# Designing a minibinder against a DUF4402 protein

A phenylalanine sits among leucine and valine side chains at a strand-rich site on the target, a DUF4402 domain-containing protein from Flavobacteriaceae.

Target sequence: MKKITLILLVSLISGTAFAQNSVTGEAQVNAEIVSPLGIASSGVLNFGTFTTSVNDATIVILPDGSEKNFSETDMVLPGDVFSVPTFTVTKSDNVAYSLELDVVDSPTLGENTLSLTNLTSTAGSANNSATSFTVGGTLNVPSDAAEGIYEGEVQVTVSYE

Starting minibinder, 63 residues: PPPLDPGEAEAYMLAYFEKVPKDGDGPGSEEKRRRQEAEAARRRLERLQRRLQRQLERQLRRQ

The binder lays a long strand between target strands, pairing backbone to backbone, and rests a helix alongside. All structures and binding effects described here are computed predictions, not measurements. Each step mutates the running best, initially the starting design, and is compared with it.

## M13L

Can leucine replace the binder's Met13? The variant ranks worse. Met13 nestles against target Leu45, Pro85, Phe87, Val135 and Val154. Branched leucine may fit less easily in this design, though its placement is uncertain.

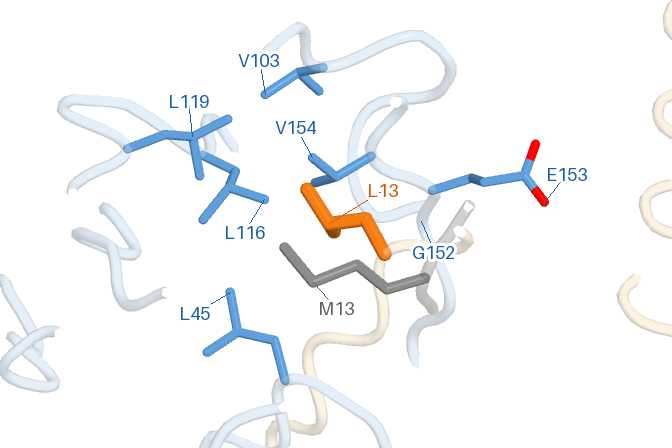
M13L laid onto the earlier pose, with the old side chain gray, the new one orange, and target residues including Leu45 and Val154 blue. In every panel, a dashed line is a polar contact in that particular model; a bond that most other predictions lack is treated as absent in the text.

## A15P, K22P and R43M

What do A15P, K22P and R43M do together? Predicted binding is greatly reduced, and no reliable pose emerges. Originally, binder Ala15 pairs with target Gly152, Lys22 hydrogen-bonds to the target near Thr52, and Arg43 touches target Thr108. Proline lacks a backbone NH and could disrupt strand pairing, but the three effects cannot be separated.

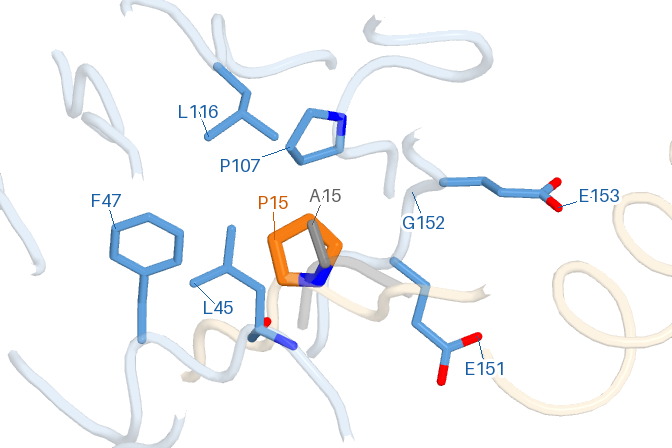
A15P beside target Leu45, Phe47 and Gly152.

## A15G

How does A15G fare alone? It ranks far worse, with an uncertain pose. Binder Ala15 both hydrogen-bonds to and rests against target Gly152. Glycine removes the methyl group and frees the backbone, which plausibly loosens the middle of the strand.

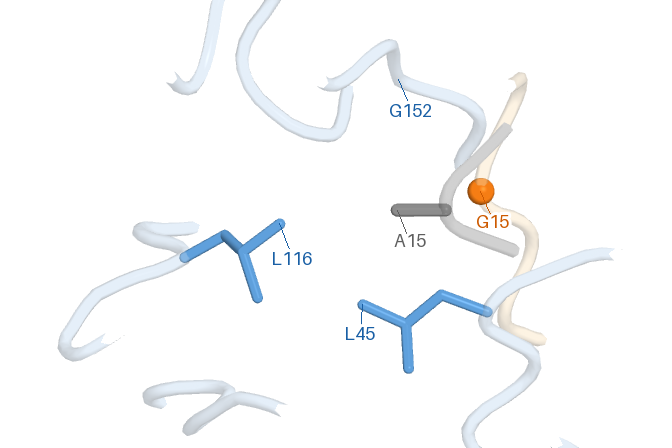
A15G with target Leu45, Leu116 and Gly152.

## P2D, Y16L and K19P

What follows from P2D, Y16L and K19P? The modelled interaction gets weaker, and the new contacts are unresolved. Binder Pro2 has no lasting contact, whereas Tyr16 pairs with target Leu45 and Phe47, and Lys19 with target Gly148. Another proline in the strand is a suspect, though not an isolated one.

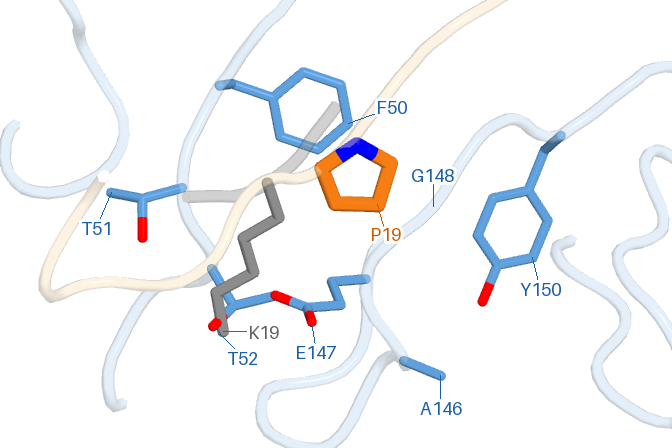
K19P near target Phe50, Thr52 and Gly148.

## F17M, V20T and Q36L

How does the calculation treat F17M, V20T and Q36L? It disfavors them and yields no dependable pose. Binder Phe17 sits among target Phe47, Phe50, Pro107, Leu114, Leu139 and Tyr150, while Val20 touches target Thr49 and Gln36 hydrogen-bonds to the target's Glu147 backbone. Losing the ring, some hydrophobic surface or that bond could each contribute.

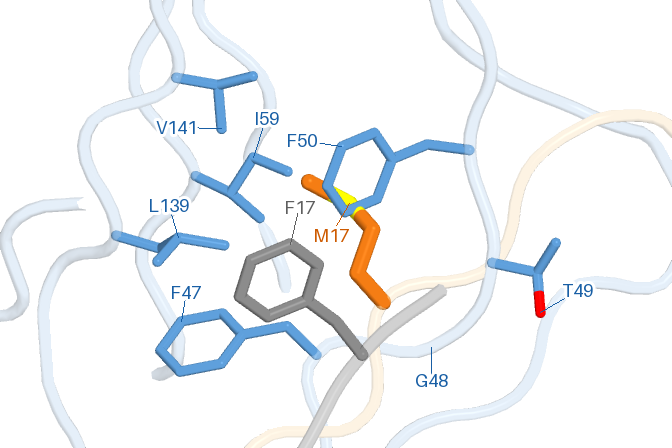
F17M laid onto the earlier pose, near target Phe47, Phe50 and Leu139.

## Y12H, K19Q and R58Q

Where do Y12H, K19Q and R58Q leave the design? It ranks worse. Binder Tyr12 covers target Val104, Glu153 and Gln155, Lys19 reaches the target's Ala145 backbone, and Arg58 has no stable partner. Without a trustworthy new pose, the cause stays open.

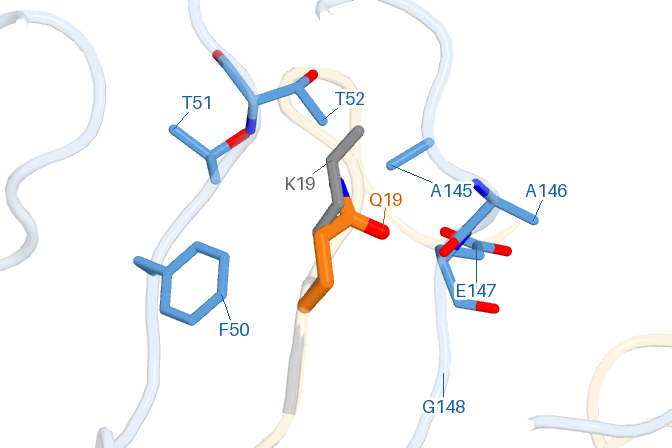
K19Q beside target Thr52, Ala145 and Glu147.

## G7I

What does G7I do at the strand's entrance? Predicted binding is reduced. Binder Gly7 makes a backbone hydrogen bond with target Tyr160. Bulky isoleucine may restrict the loop, although the variant cannot be placed reliably.

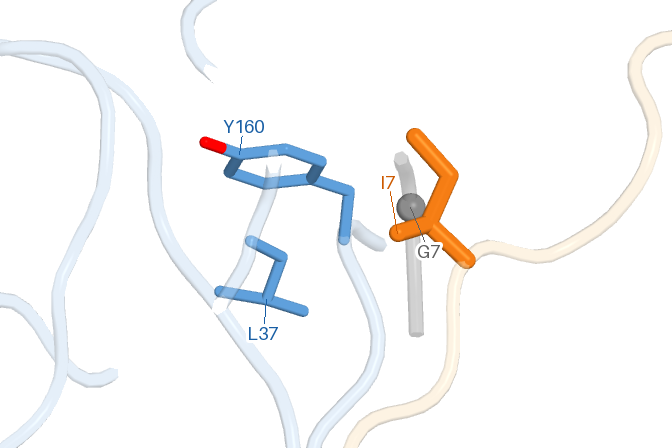
G7I with target Leu37 and Tyr160.

## L4P

Does L4P matter? Predicted binding is essentially unchanged. Neither residue at this binder loop position engages the target consistently. The starting design is still the running best.

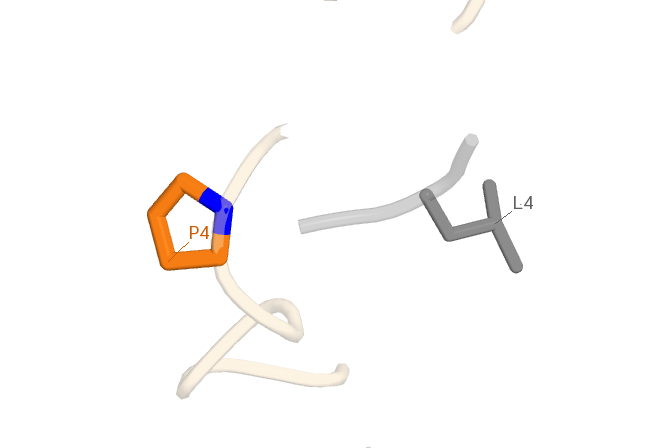
L4P with the old binder laid onto the new pose and no target residue close enough to draw.

## Y16R

What happens when Y16R puts a charge on the strand? The modelled interaction gets stronger, and this becomes the running best. Binder Arg16 keeps the backbone bonds to target Leu45 and Phe47, trading tyrosine's contact with target Ile149 for a salt bridge to target Glu151. The binder's Gln36 and Glu37 now engage Ile149 instead. Charge complementarity is a likely reason for the gain.

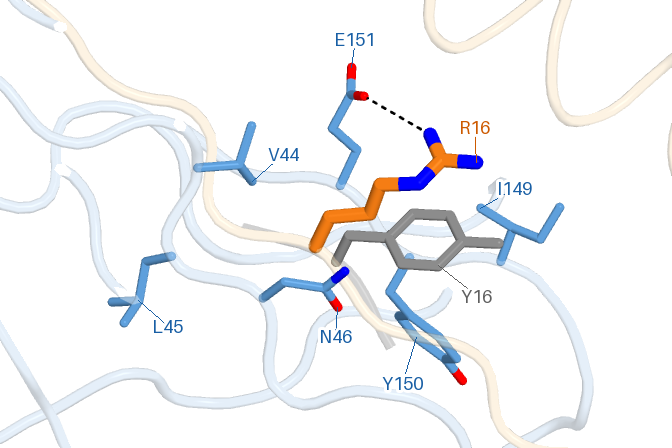
Y16R near target Leu45, Ile149 and Glu151.

## A11N and E18Y

How do A11N and E18Y compare with the running best? They rank far worse, leaving the pose in doubt. Binder Ala11 faces target Ile39 and Phe87, a hydrophobic spot that probably suits polar asparagine poorly. Replacing binder Glu18, which lies against target Ile149, may also matter.

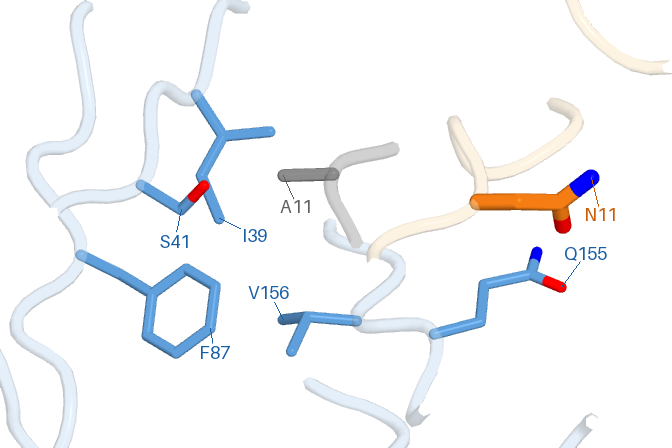
A11N laid onto the earlier pose, beside target Ile39, Phe87 and Val156.

## A9Y, A11K and K19T

What is the effect of A9Y, A11K and K19T? The calculation strongly disfavors the combination. Binder Ala9 tucks against target Leu37 and Gly38, so tyrosine might crowd them, while lysine at binder position 11 could bury a charge. Threonine also lacks the reach of binder Lys19. No reliable structure distinguishes these explanations.

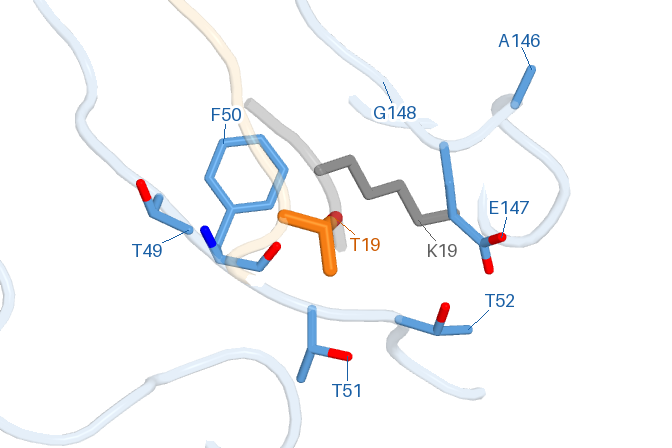
K19T laid onto the earlier pose, near target Phe50, Thr52 and Glu147.

## K19I

Does K19I alone alter the ranking? The variant ranks about the same and is not kept. Binder Ile19 retains the pairing with target Gly148 and gains target Tyr150, but gives up target Thr51, Thr52 and Ala145. Neighboring hydrogen bonds to Thr51 also vanish, so gains and losses may cancel.

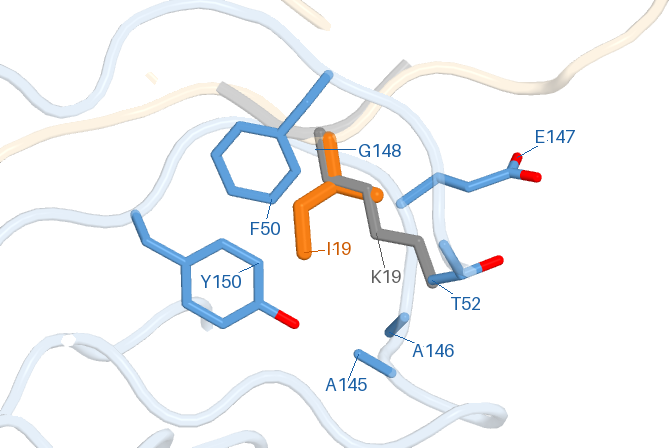
K19I with target Phe50, Glu147 and Tyr150.

## R47W

What does R47W do on the helix? The modelled interaction gets weaker. Binder Arg47 forms salt bridges with target Asp105 and Glu153, whereas tryptophan only leans on Glu153. Although binder Arg50 picks up Asp105, this acidic patch appears to prefer the original charge.

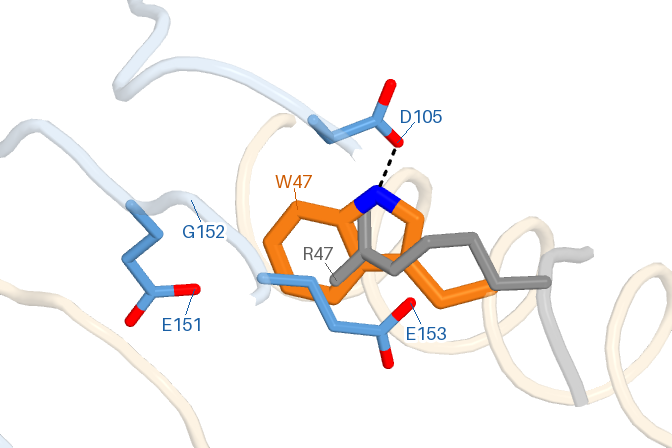
R47W beside target Asp105, Glu151 and Glu153.

## S29A

How does S29A fare? It ranks better and joins the running best. Neither serine nor alanine at this binder position holds a target contact, so contacts do not explain the result. Alanine may stabilize the helix.

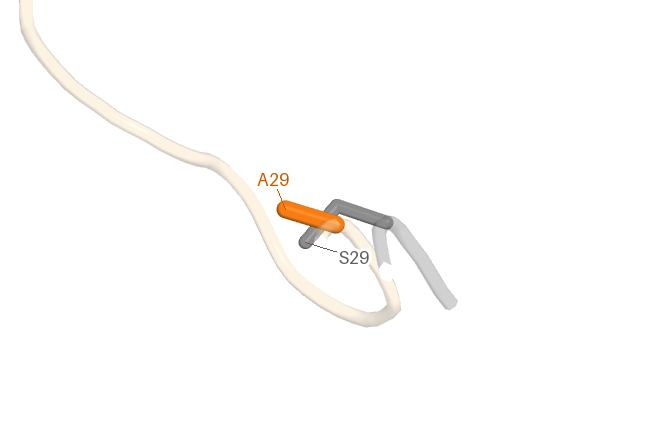
S29A, with no target residue close enough to draw.

## M13A, F17I and R43Y

What comes of M13A, F17I and R43Y? Predicted binding is sharply reduced. The strand slips by two residues: binder position 13 pairs with target Gly152 instead of Val154, and position 17 with target Gly148 instead of Tyr150. Binder Tyr43 also lacks arginine's contact with target Thr108. The large Met13 and Phe17 side chains may hold the binder in register, though no single mutation is isolated.

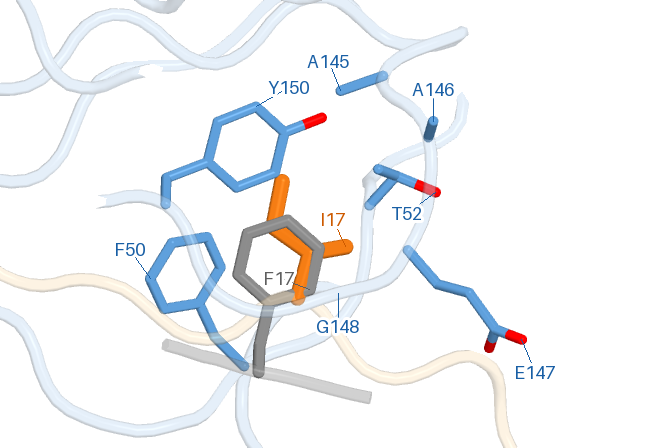
F17I with the old binder laid onto the new pose, near target Phe50, Gly148 and Tyr150.

## M13L with Y16R and S29A in place

Does M13L behave differently in the running best? Again it ranks worse. Binder Leu13 keeps its backbone bond and touches target Pro85 and Phe87, but loses packing against target Leu45, Val135 and Val154, suggesting an incompletely filled pocket.

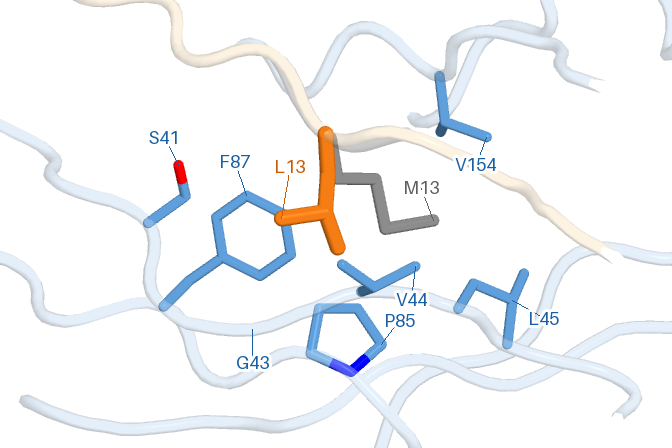
M13L among target Leu45, Pro85, Phe87 and Val154.

## M13L and Q36D

What if Q36D accompanies M13L? Predicted binding is improved, and both mutations are carried forward. Binder Asp36 keeps the hydrogen bond to the target's Ile149 backbone and now also packs against that residue. Binder Lys32 reaches the target's Glu147 backbone, and Leu13 makes all of methionine's contacts. Since M13L alone is disfavored on this same background, Q36D makes the difference, perhaps by seating the binder more closely.

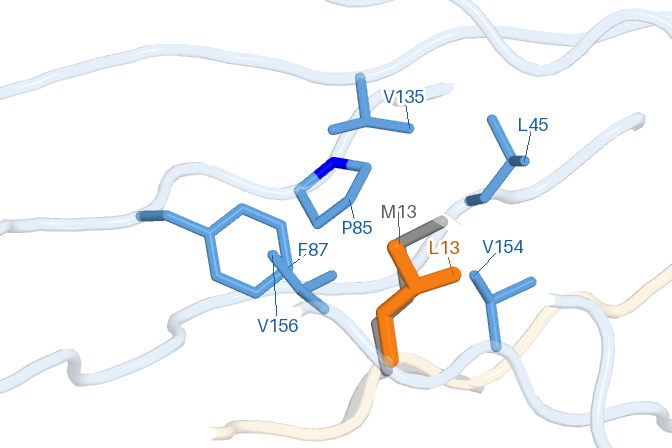
M13L with target Leu45, Phe87, Val135 and Val154.

## E10T, L13F and K19I

How are E10T, L13F and K19I received? The calculation favors them, and all three enter the running best. Binder Phe13 keeps leucine's contacts and adds target Val156. Binder Thr10 rests on target Gln155, which now hydrogen-bonds to binder Tyr12 rather than Glu10, and binder Ile19 again meets target Tyr150. Fuller packing and the strand preference of threonine and isoleucine could all help, so the credit stays with the set.

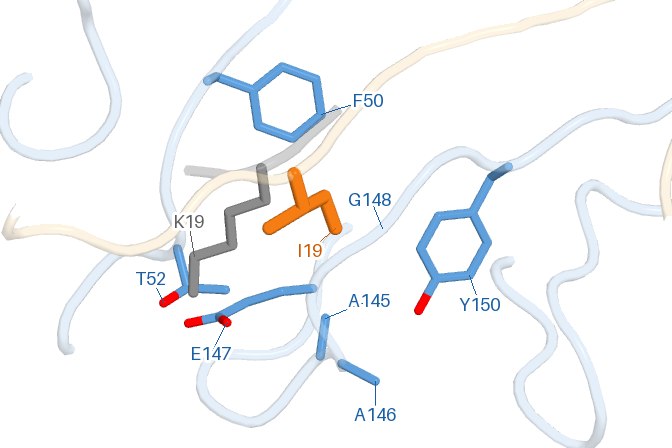
K19I beside target Phe50, Gly148 and Tyr150.

## D36Y

What does D36Y do? The modelled interaction gets much weaker, so aspartate stays. Binder Tyr36 lies against target Leu109, Gly148 and Ile149 but loses the hydrogen bond to Ile149. Binder Lys32 and Glu39 also lose their bonds to the target backbone. New salt bridges appear, yet apparently cannot compensate.

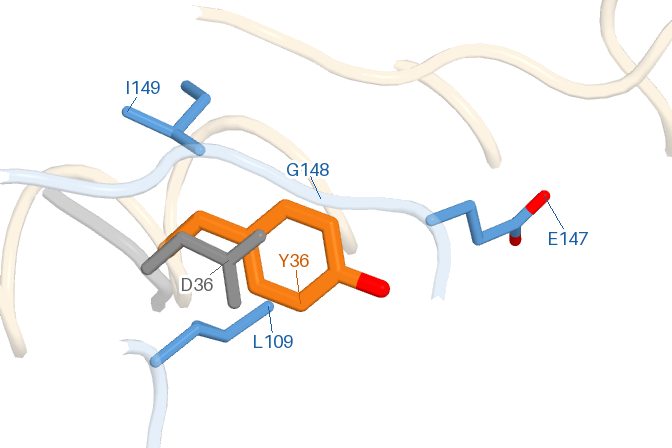
D36Y near target Leu109, Glu147, Gly148 and Ile149.

## The overall best design

The best design carries E10T, M13F, Y16R, K19I, S29A and Q36D. It ranks far better than the start, and its interface is predicted with confidence.

Final sequence: PPPLDPGEATAYFLARFEIVPKDGDGPGAEEKRRRDEAEAARRRLERLQRRLQRQLERQLRRQ

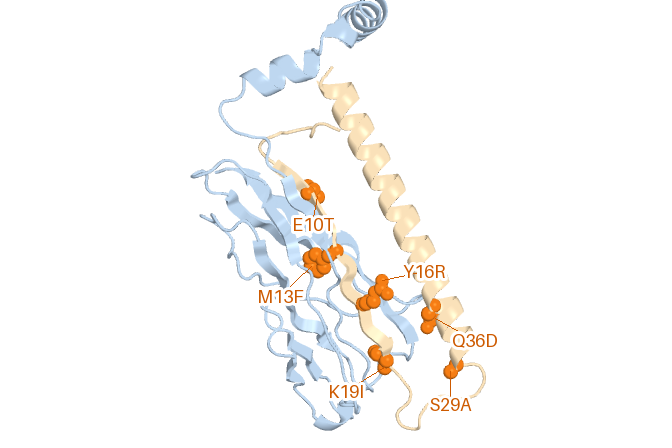
The final complex, with the target pale blue, the binder pale orange and side chains that differ from the start as orange spheres.

## What this target wants

The predictions favor a continuous binder strand, paired with the target on both edges and anchored by large hydrophobic side chains. Binder Phe13 fills the pocket around target Phe87, and binder Phe17 sits among target Phe47, Phe50 and Tyr150. Leucine at position 13 depends on its context. The favored strand keeps alanine at 9, 11 and 15 and is preceded by Gly7, while position 19 accepts lysine or isoleucine.

The target's acidic patch appears to favor arginine, with binder Arg16 facing target Glu151 and binder Arg47 facing target Asp105 and Glu153. On the binder helix, the calculation prefers alanine at 29 and a compact hydrogen-bonding residue at 36, here aspartate.

The predictions argue against glycine at binder position 15, isoleucine at 7, tyrosine at 36 and tryptophan at 47. More tentatively, because the evidence comes from combined mutations, they also disfavor prolines within the strand, larger residues at 9 and 11, and shrinking the hydrophobic anchors.